Substitutions in a minibinder against a DUF2147 domain-containing protein

The binder covers a surface of β-strands and adjoining loops on a DUF2147 domain-containing protein from Bacteroidota, where hydrophobic side chains lie among polar and charged ones. It is a 67-residue minibinder that meets this surface with two helices and a short C-terminal tail. The structures and binding changes come from a model's assessment of each predicted complex, not from measurement.

Target sequence: MDNINFGWRSLHQGKLTTMLLGFLFLSLTLTAQSSKTAIVGTWLNQEKAAKVEIYQQEEKFFGKIVWLKEPNENGKPKTDNKNPDKSKNSDPIIGLVMLKDFEFDGKSTWENGTIYDARSGKTYSCYLTLQADNTLKVRGYMGISLFGQTNIWTKTN

Starting binder: MSKEEAFKAENQAKIDLLEYMMDKAQELALKHKRKGNKKKYRYYAELFLKLKAGYEELIEMQGLYDF

In silico complex, binder last:
Amino acid sequence: MDNINFGWRSLHQGKLTTMLLGFLFLSLTLTAQSSKTAIVGTWLNQEKAAKVEIYQQEEKFFGKIVWLKEPNENGKPKTDNKNPDKSKNSDPIIGLVMLKDFEFDGKSTWENGTIYDARSGKTYSCYLTLQADNTLKVRGYMGISLFGQTNIWTKTN
Amino acid sequence: MSKEEAFKAENQAKIDLLEYMMDKAQELALKHKRKGNKKKYRYYAELFLKLKAGYEELIEMQGLYDF
């Protein structure tokens, strides 16, 4: 309790306490910041049924499906057959860019992007938040973010 | 409780709230229809339809991450 009165009389204890607090602050600041490229890489979805590769193109971030646990439907590769653009209905799901136009907020969220649901052909607003445990919170929503669905992705090879 | 379980519980609470709001909008629409108040009947009937559309979309989104 000696550093309240004056650090001098507890020089040995005060130095140890000061180093510990300084180290704690440094550790806290290092873990509180994310770089804009922290989400680049391959991510496994919560259900472990798909891998999405997130990549940067110019100042924006995108995601494409690179692996499916079940890549075939009725003996043939799954296709983007619900896409409103009928010219894309024979395109394979593997390789589909389904995360688009995300912008880093400077902290831990990539926002203003969209997620495309190939099962319904619908597109939703979306944000991605890198969490303290290095999982990726993916939230698709409609309108304001009140109505949405969240999925937790893990970095993978 | 896992993060996944926490998010599922939160989403279920929002679904339950929407169902409650739809029931109340329908109740109010029918009340004003019986009273002959066409303006309030239309107001609550339109509110019900908007809530129902949002509810159906939220249910559709439950498969958003099923690739």

Each mutant is made from, and compared with, the template, meaning the best design so far. All substitutions are in the binder, and the residues they contact are the target's.

The first mutant combines Lys14 to Asp, Leu64 to Tyr and Phe67 to Tyr, and is predicted to leave binding about the same. On helix 1, Asp14 turns a like-charge pairing with target Arg139 into a salt bridge. In the tail, Tyr64 keeps target Ile115 but trades Asp117 and Tyr124 for Gln149 and Asn151, while Tyr67 leaves Ala50 and Met98 and reaches Ala118 and Arg119. Gains and losses may cancel, and the starting binder remains the template.

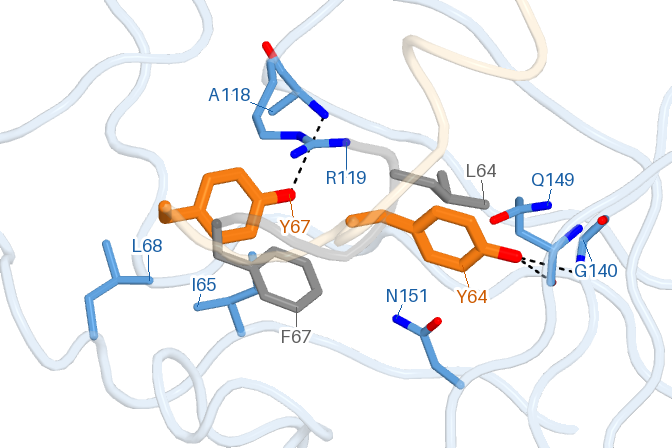
Phe67 to Tyr and Leu64 to Tyr near target Ile65, Arg119 and Gln149, with old side chains gray, new ones orange and target residues blue. Each close-up shows one of several predicted models, with close polar atoms joined by dashes; the description keeps to bonds found in a majority of the models.

Tyr65 to Ser is predicted to weaken binding greatly. This tail tyrosine lies against target Ile115, Val138 and the strand from Gln149 to Asn151, and hydrogen-bonds to the target backbone. The mutant cannot be placed reliably, probably because serine fills so little of the ring's space.

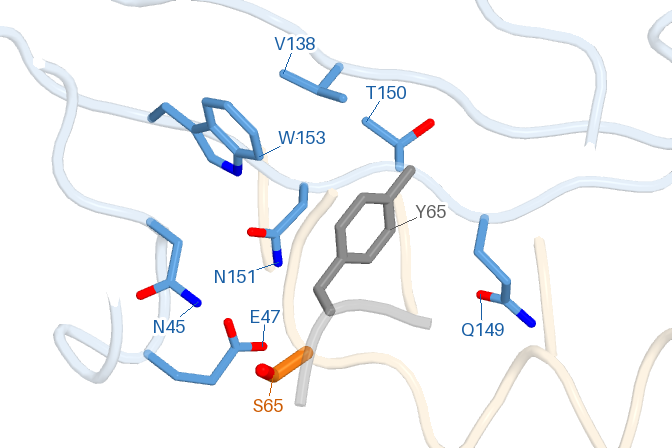
Tyr65 to Ser, laid onto the template's pose, near target Val138, Gln149 and Trp153.

Gln62 to His, late in helix 2, is predicted to be very harmful. The glutamine only grazes target Gln149, and the mutant's position is uncertain, so the contacts do not explain the loss.

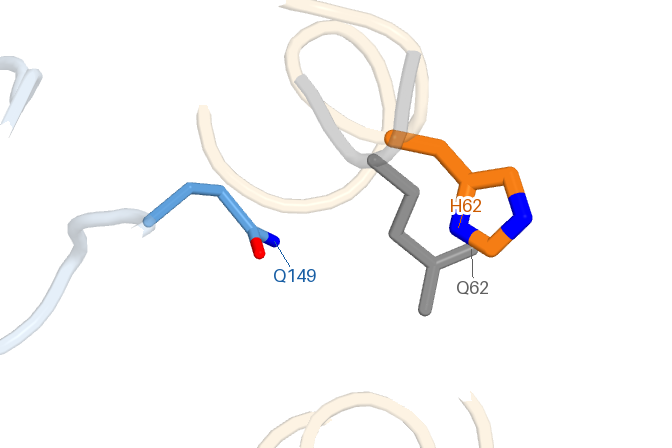
Gln62 to His beside target Gln149.

Together, Glu60 to Gln and Leu64 to Tyr are predicted to impair binding severely. In the template, Glu60 sits near the like charge of target Asp117, and Leu64 rests on Ile115, Asp117 and Tyr124. No dependable arrangement emerges for the mutant. Tyr64 is tolerated in the first mutant, but with different companions, so neither substitution can take the blame alone.

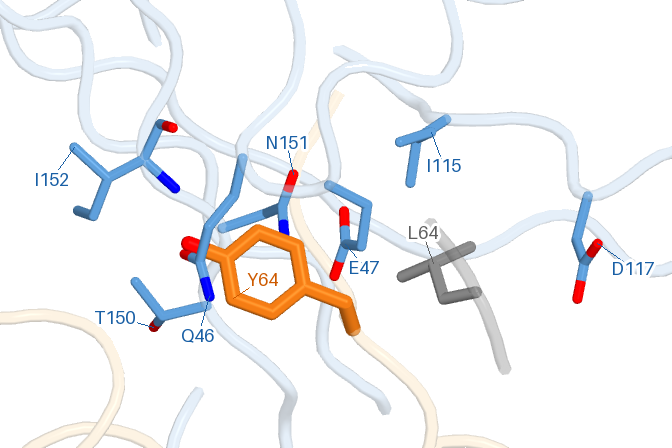
Leu64 to Tyr, laid onto the template's pose, near target Ile115, Asp117 and Asn151.

Changing Glu57 to Phe on helix 2 is predicted to weaken binding sharply. The glutamate forms a salt bridge with target Lys122, hydrogen-bonds to Tyr124 and touches Met142. The mutant's placement is unclear, but a rigid, nonpolar ring plausibly suits this partly polar spot poorly.

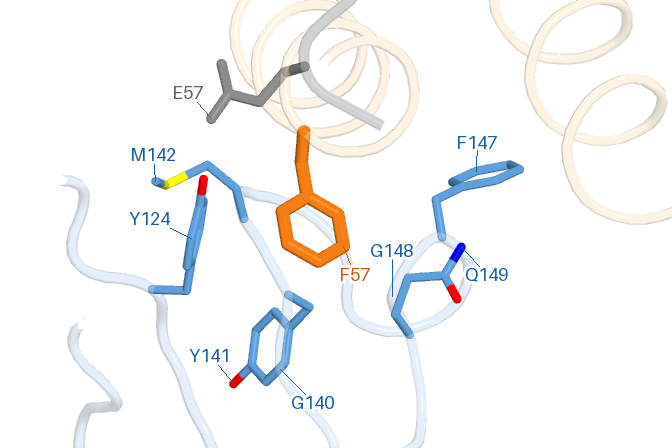
Glu57 to Phe near target Tyr124, Met142 and Phe147.

The combination of Glu4 to Lys, Asn37 to Asp and Tyr65 to Phe is predicted to be harmless, with no gain, and is not kept. Position 4 still touches target Gln46, and loop position 37 has no lasting contact either way. Phe65 loses the tyrosine's hydrogen bonds to the target backbone but preserves its packing and adds Trp153, suggesting that the ring matters more than the hydroxyl.

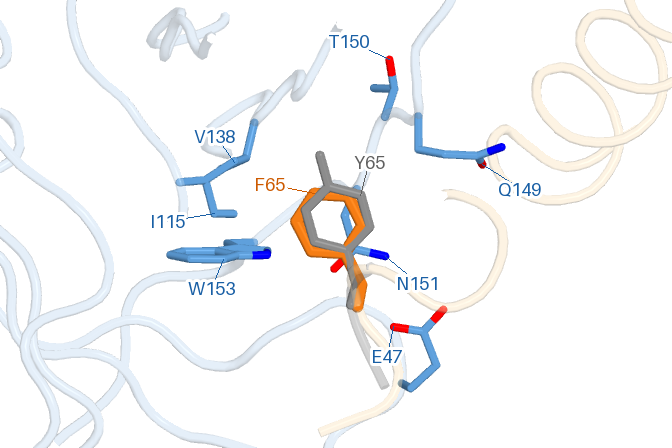
Tyr65 to Phe among target Ile115, Val138, Asn151 and Trp153.

A mutant with Lys3 to Asn, Tyr65 to Phe and Phe67 to Leu is predicted to impair binding. Asparagine lacks the charge that pairs Lys3 with target Asp133, and leucine offers less surface than Phe67 to target Ala50, Ile65 and Met98. Either could matter, as could altering both tail rings at once, but the modelled complex is too uncertain to tell.

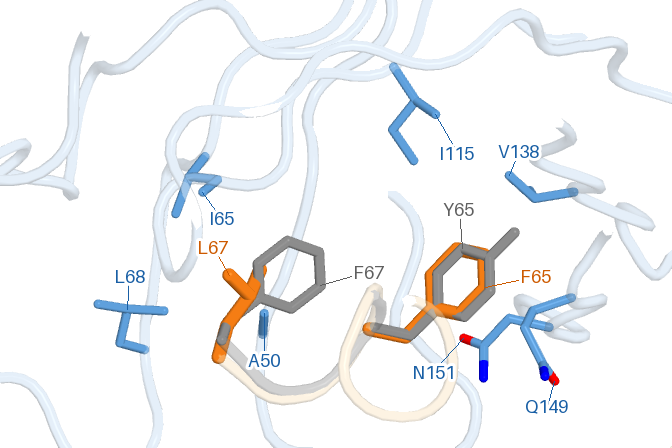
Tyr65 to Phe and Phe67 to Leu near target Ala50, Ile65, Ile115 and Val138.

Phe7 to Ala, on helix 1, is predicted to improve binding. Alanine gives up the ring's contact with target Lys137 but still touches Thr150 and Ile152. Nearby, binder Lys3, Glu4 and Asn11 add contacts with target Asp133, Gln46 and Gln149, respectively, so the smaller side chain may let the helix settle against the strands. This mutant becomes the template.

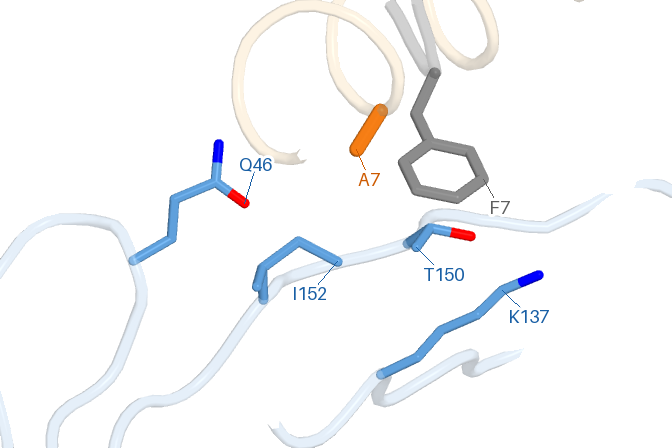
Phe7 to Ala near target Lys137, Thr150 and Ile152.

Pairing Asn11 to Asp with Gly54 to Met is predicted to strengthen binding. Asp11 exchanges a hydrogen bond to target Gln149 for a salt bridge with Arg139. On helix 2, Met54 reaches target Phe147, where glycine makes no steady contact. Charge pairing and added hydrophobic cover could each contribute, and both substitutions are carried forward.

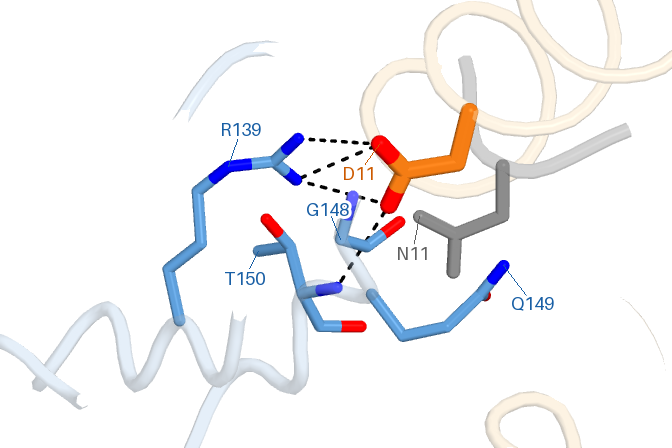
Asn11 to Asp near target Arg139, Gln149 and Thr150.

Asp11 to Tyr is predicted to be helpful. Tyrosine stays against target Gln149 but loses the salt bridge to Arg139 and a hydrogen bond to the Thr150 backbone. Binder Glu10 takes over the pairing with Arg139, and Lys3 gains contact with target Gln131 and Ile152, so the benefit may be indirect. Tyr11 joins the template.

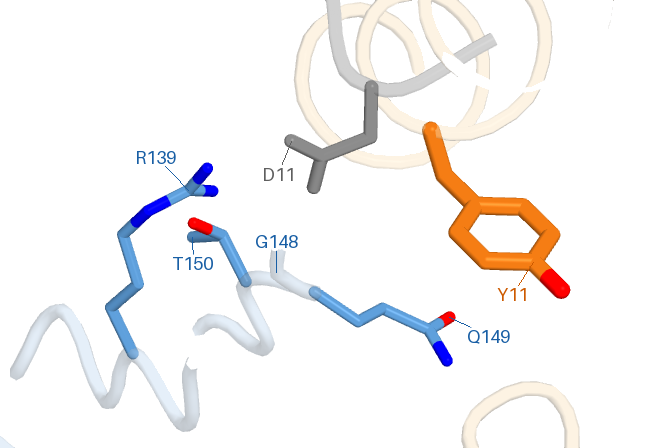
Asp11 to Tyr near target Arg139, Gln149 and Thr150.

With Lys14 to Gly, predicted binding is essentially unchanged. Glycine removes a positive charge near target Arg139, but also a hydrogen bond to the Leu146 backbone and most contact with Leu146 and Phe147. New contacts from binder Glu10 to target Lys137 and Thr150, and from binder Leu17 to Phe147, may compensate. The template keeps Lys14.

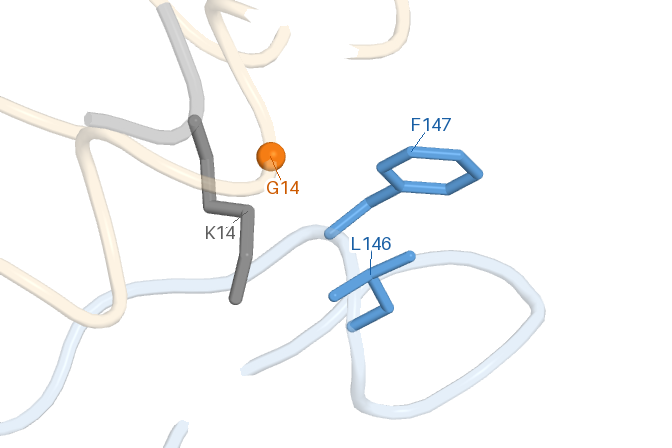
Lys14 to Gly beside target Leu146 and Phe147.

Leu64 to Gly together with Phe67 to Asp is predicted to be very harmful. Glycine removes the side chain that covers target Ile115 and Tyr124, while aspartate puts a charge in place of the ring lying against target Ala50, Ile65 and Met98. The mutant finds no convincing position, consistent with the tail losing its hydrophobic hold.

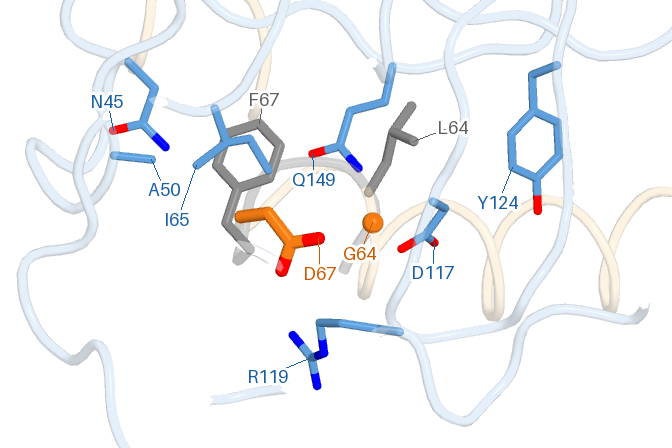
Phe67 to Asp and Leu64 to Gly, laid onto the template's pose, near target Ala50, Ile65 and Tyr124.

Combining Tyr11 to Asn, Lys14 to Gly and Tyr43 to His is predicted to improve binding. The binder shifts, and the restored Asn11 hydrogen-bonds to target Arg139, Gln149 and the Thr150 backbone, where tyrosine only leans on Gln149. Gly14 again loses most contact with target Leu146 and Phe147 as binder Glu10 gains Lys137, and position 43 makes no steady contact before or after. Since Gly14 alone is neutral, the polar network is a plausible cause, though no substitution can be credited separately. All three enter the template.

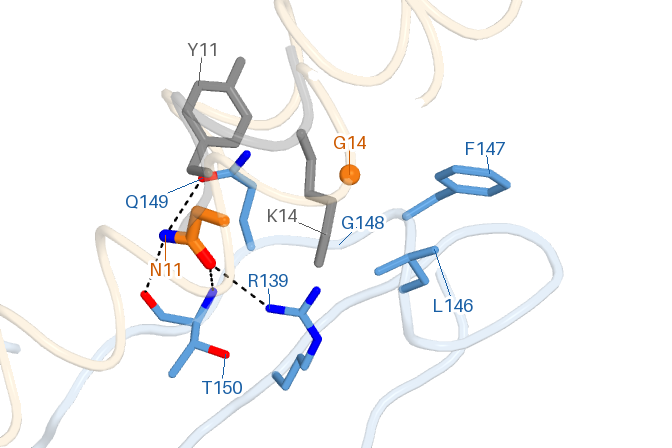
Tyr11 to Asn and Lys14 to Gly near target Arg139, Phe147, Gln149 and Thr150.

Glu57 to Arg is predicted to make little difference to binding. Arginine loses the hydrogen bond to target Tyr124 and brings a like charge near Lys122, yet it lies along Lys122, Tyr124 and Met142. Set beside the phenylalanine mutant, this suggests that a flexible chain with a polar tip matters more than the sign of the charge. Glu57 stays.

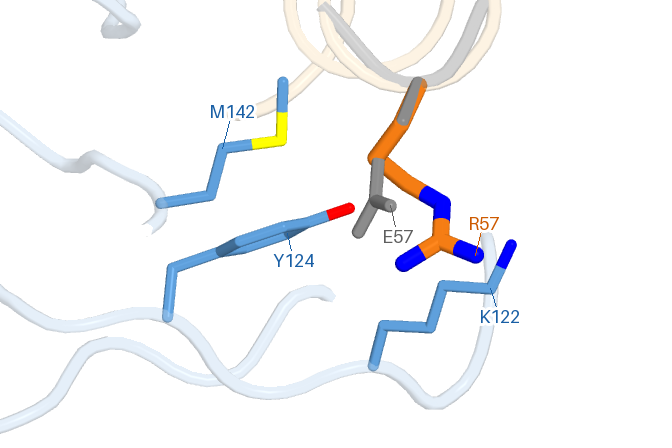
Glu57 to Arg, with the template laid onto the new pose, near target Lys122, Tyr124 and Met142.

Met61 to His with Phe67 to Asn is predicted to impair binding greatly. His61, on helix 2, replaces packing against target Tyr124, Tyr141 and Met142 with hydrogen bonds to Asp117 and Tyr124. Asn67 leaves the hydrophobic patch around target Val52, Met98 and Trp153 for Arg119, and the binder moves. The polar contacts apparently cannot repay the lost packing, although each substitution's share is unknown.

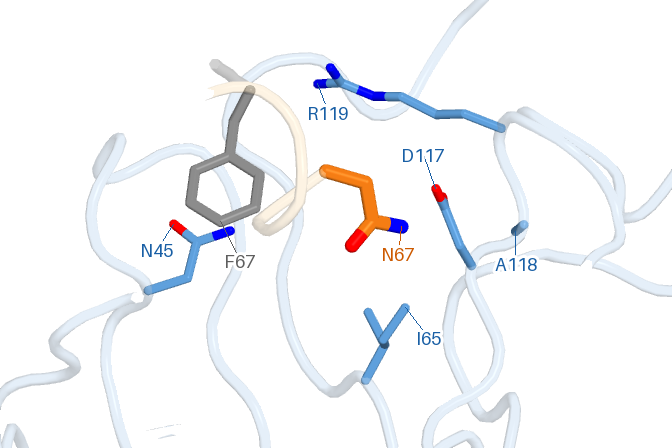
Phe67 to Asn, with the template laid onto the new pose, near target Asn45, Ile65 and Arg119.

Leu64 to Lys is predicted to weaken binding by a large margin. Lysine abandons target Ile115, Asp117 and Tyr124 and touches only Arg119. The flanking binder residues Gly63 and Tyr65 also lose their backbone hydrogen bonds to target Arg119 and Asn45, so a charged side chain here seems to unsettle the tail around it.

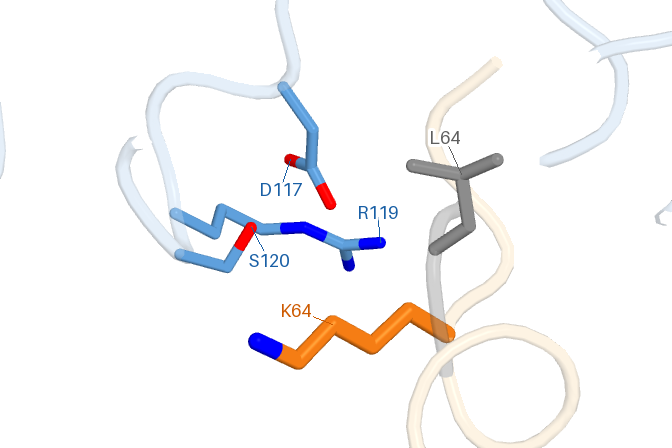
Leu64 to Lys, with the template laid onto the new pose, near target Asp117, Arg119 and Ser120.

The best design overall carries Phe7 to Ala, Lys14 to Gly, Tyr43 to His and Gly54 to Met, with position 11 back at asparagine. Its interface is modelled with confidence, and it is predicted to bind far better than the starting binder.

Final binder: MSKEEAAKAENQAGIDLLEYMMDKAQELALKHKRKGNKKKYRHYAELFLKLKAMYEELIEMQGLYDF

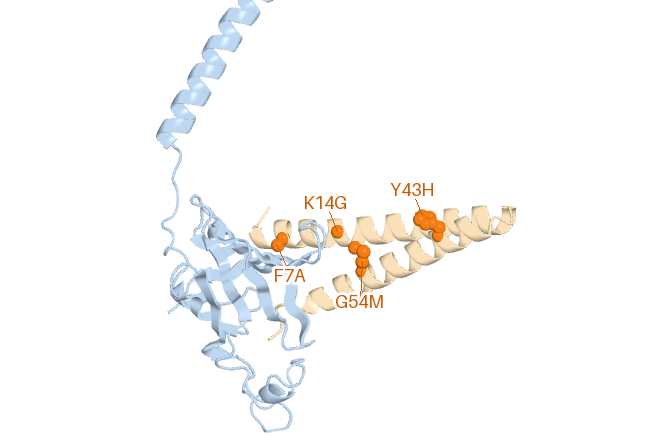
The whole final complex, with the target pale blue, the binder pale orange and side chains that differ from the start as orange spheres.

The predictions favor a binder with a hydrophobic tail: leucine at 64 against target Ile115 and Tyr124, an aromatic ring at 65 against Val138 and the Gln149 strand, and another ring at 67 over the patch around Met98. Every mutant with a small or charged residue at these positions fares much worse. On helix 2, they favor methionines at 54 and 61 to cover target Phe147, Tyr124 and Met142, though neither is tested alone. They also favor a flexible, polar-tipped residue over phenylalanine at 57, and glutamine over histidine at 62.

On helix 1, the predictions favor a small side chain at 7 and partners for target Lys137 and Arg139, supplied here by binder Glu10 and Asn11. The preferred residue at 11 appears to depend on its neighbors, and the lysine at 14 is dispensable. This helix is the more forgiving place to vary, while changes that strip packing from the tail are the main thing to avoid.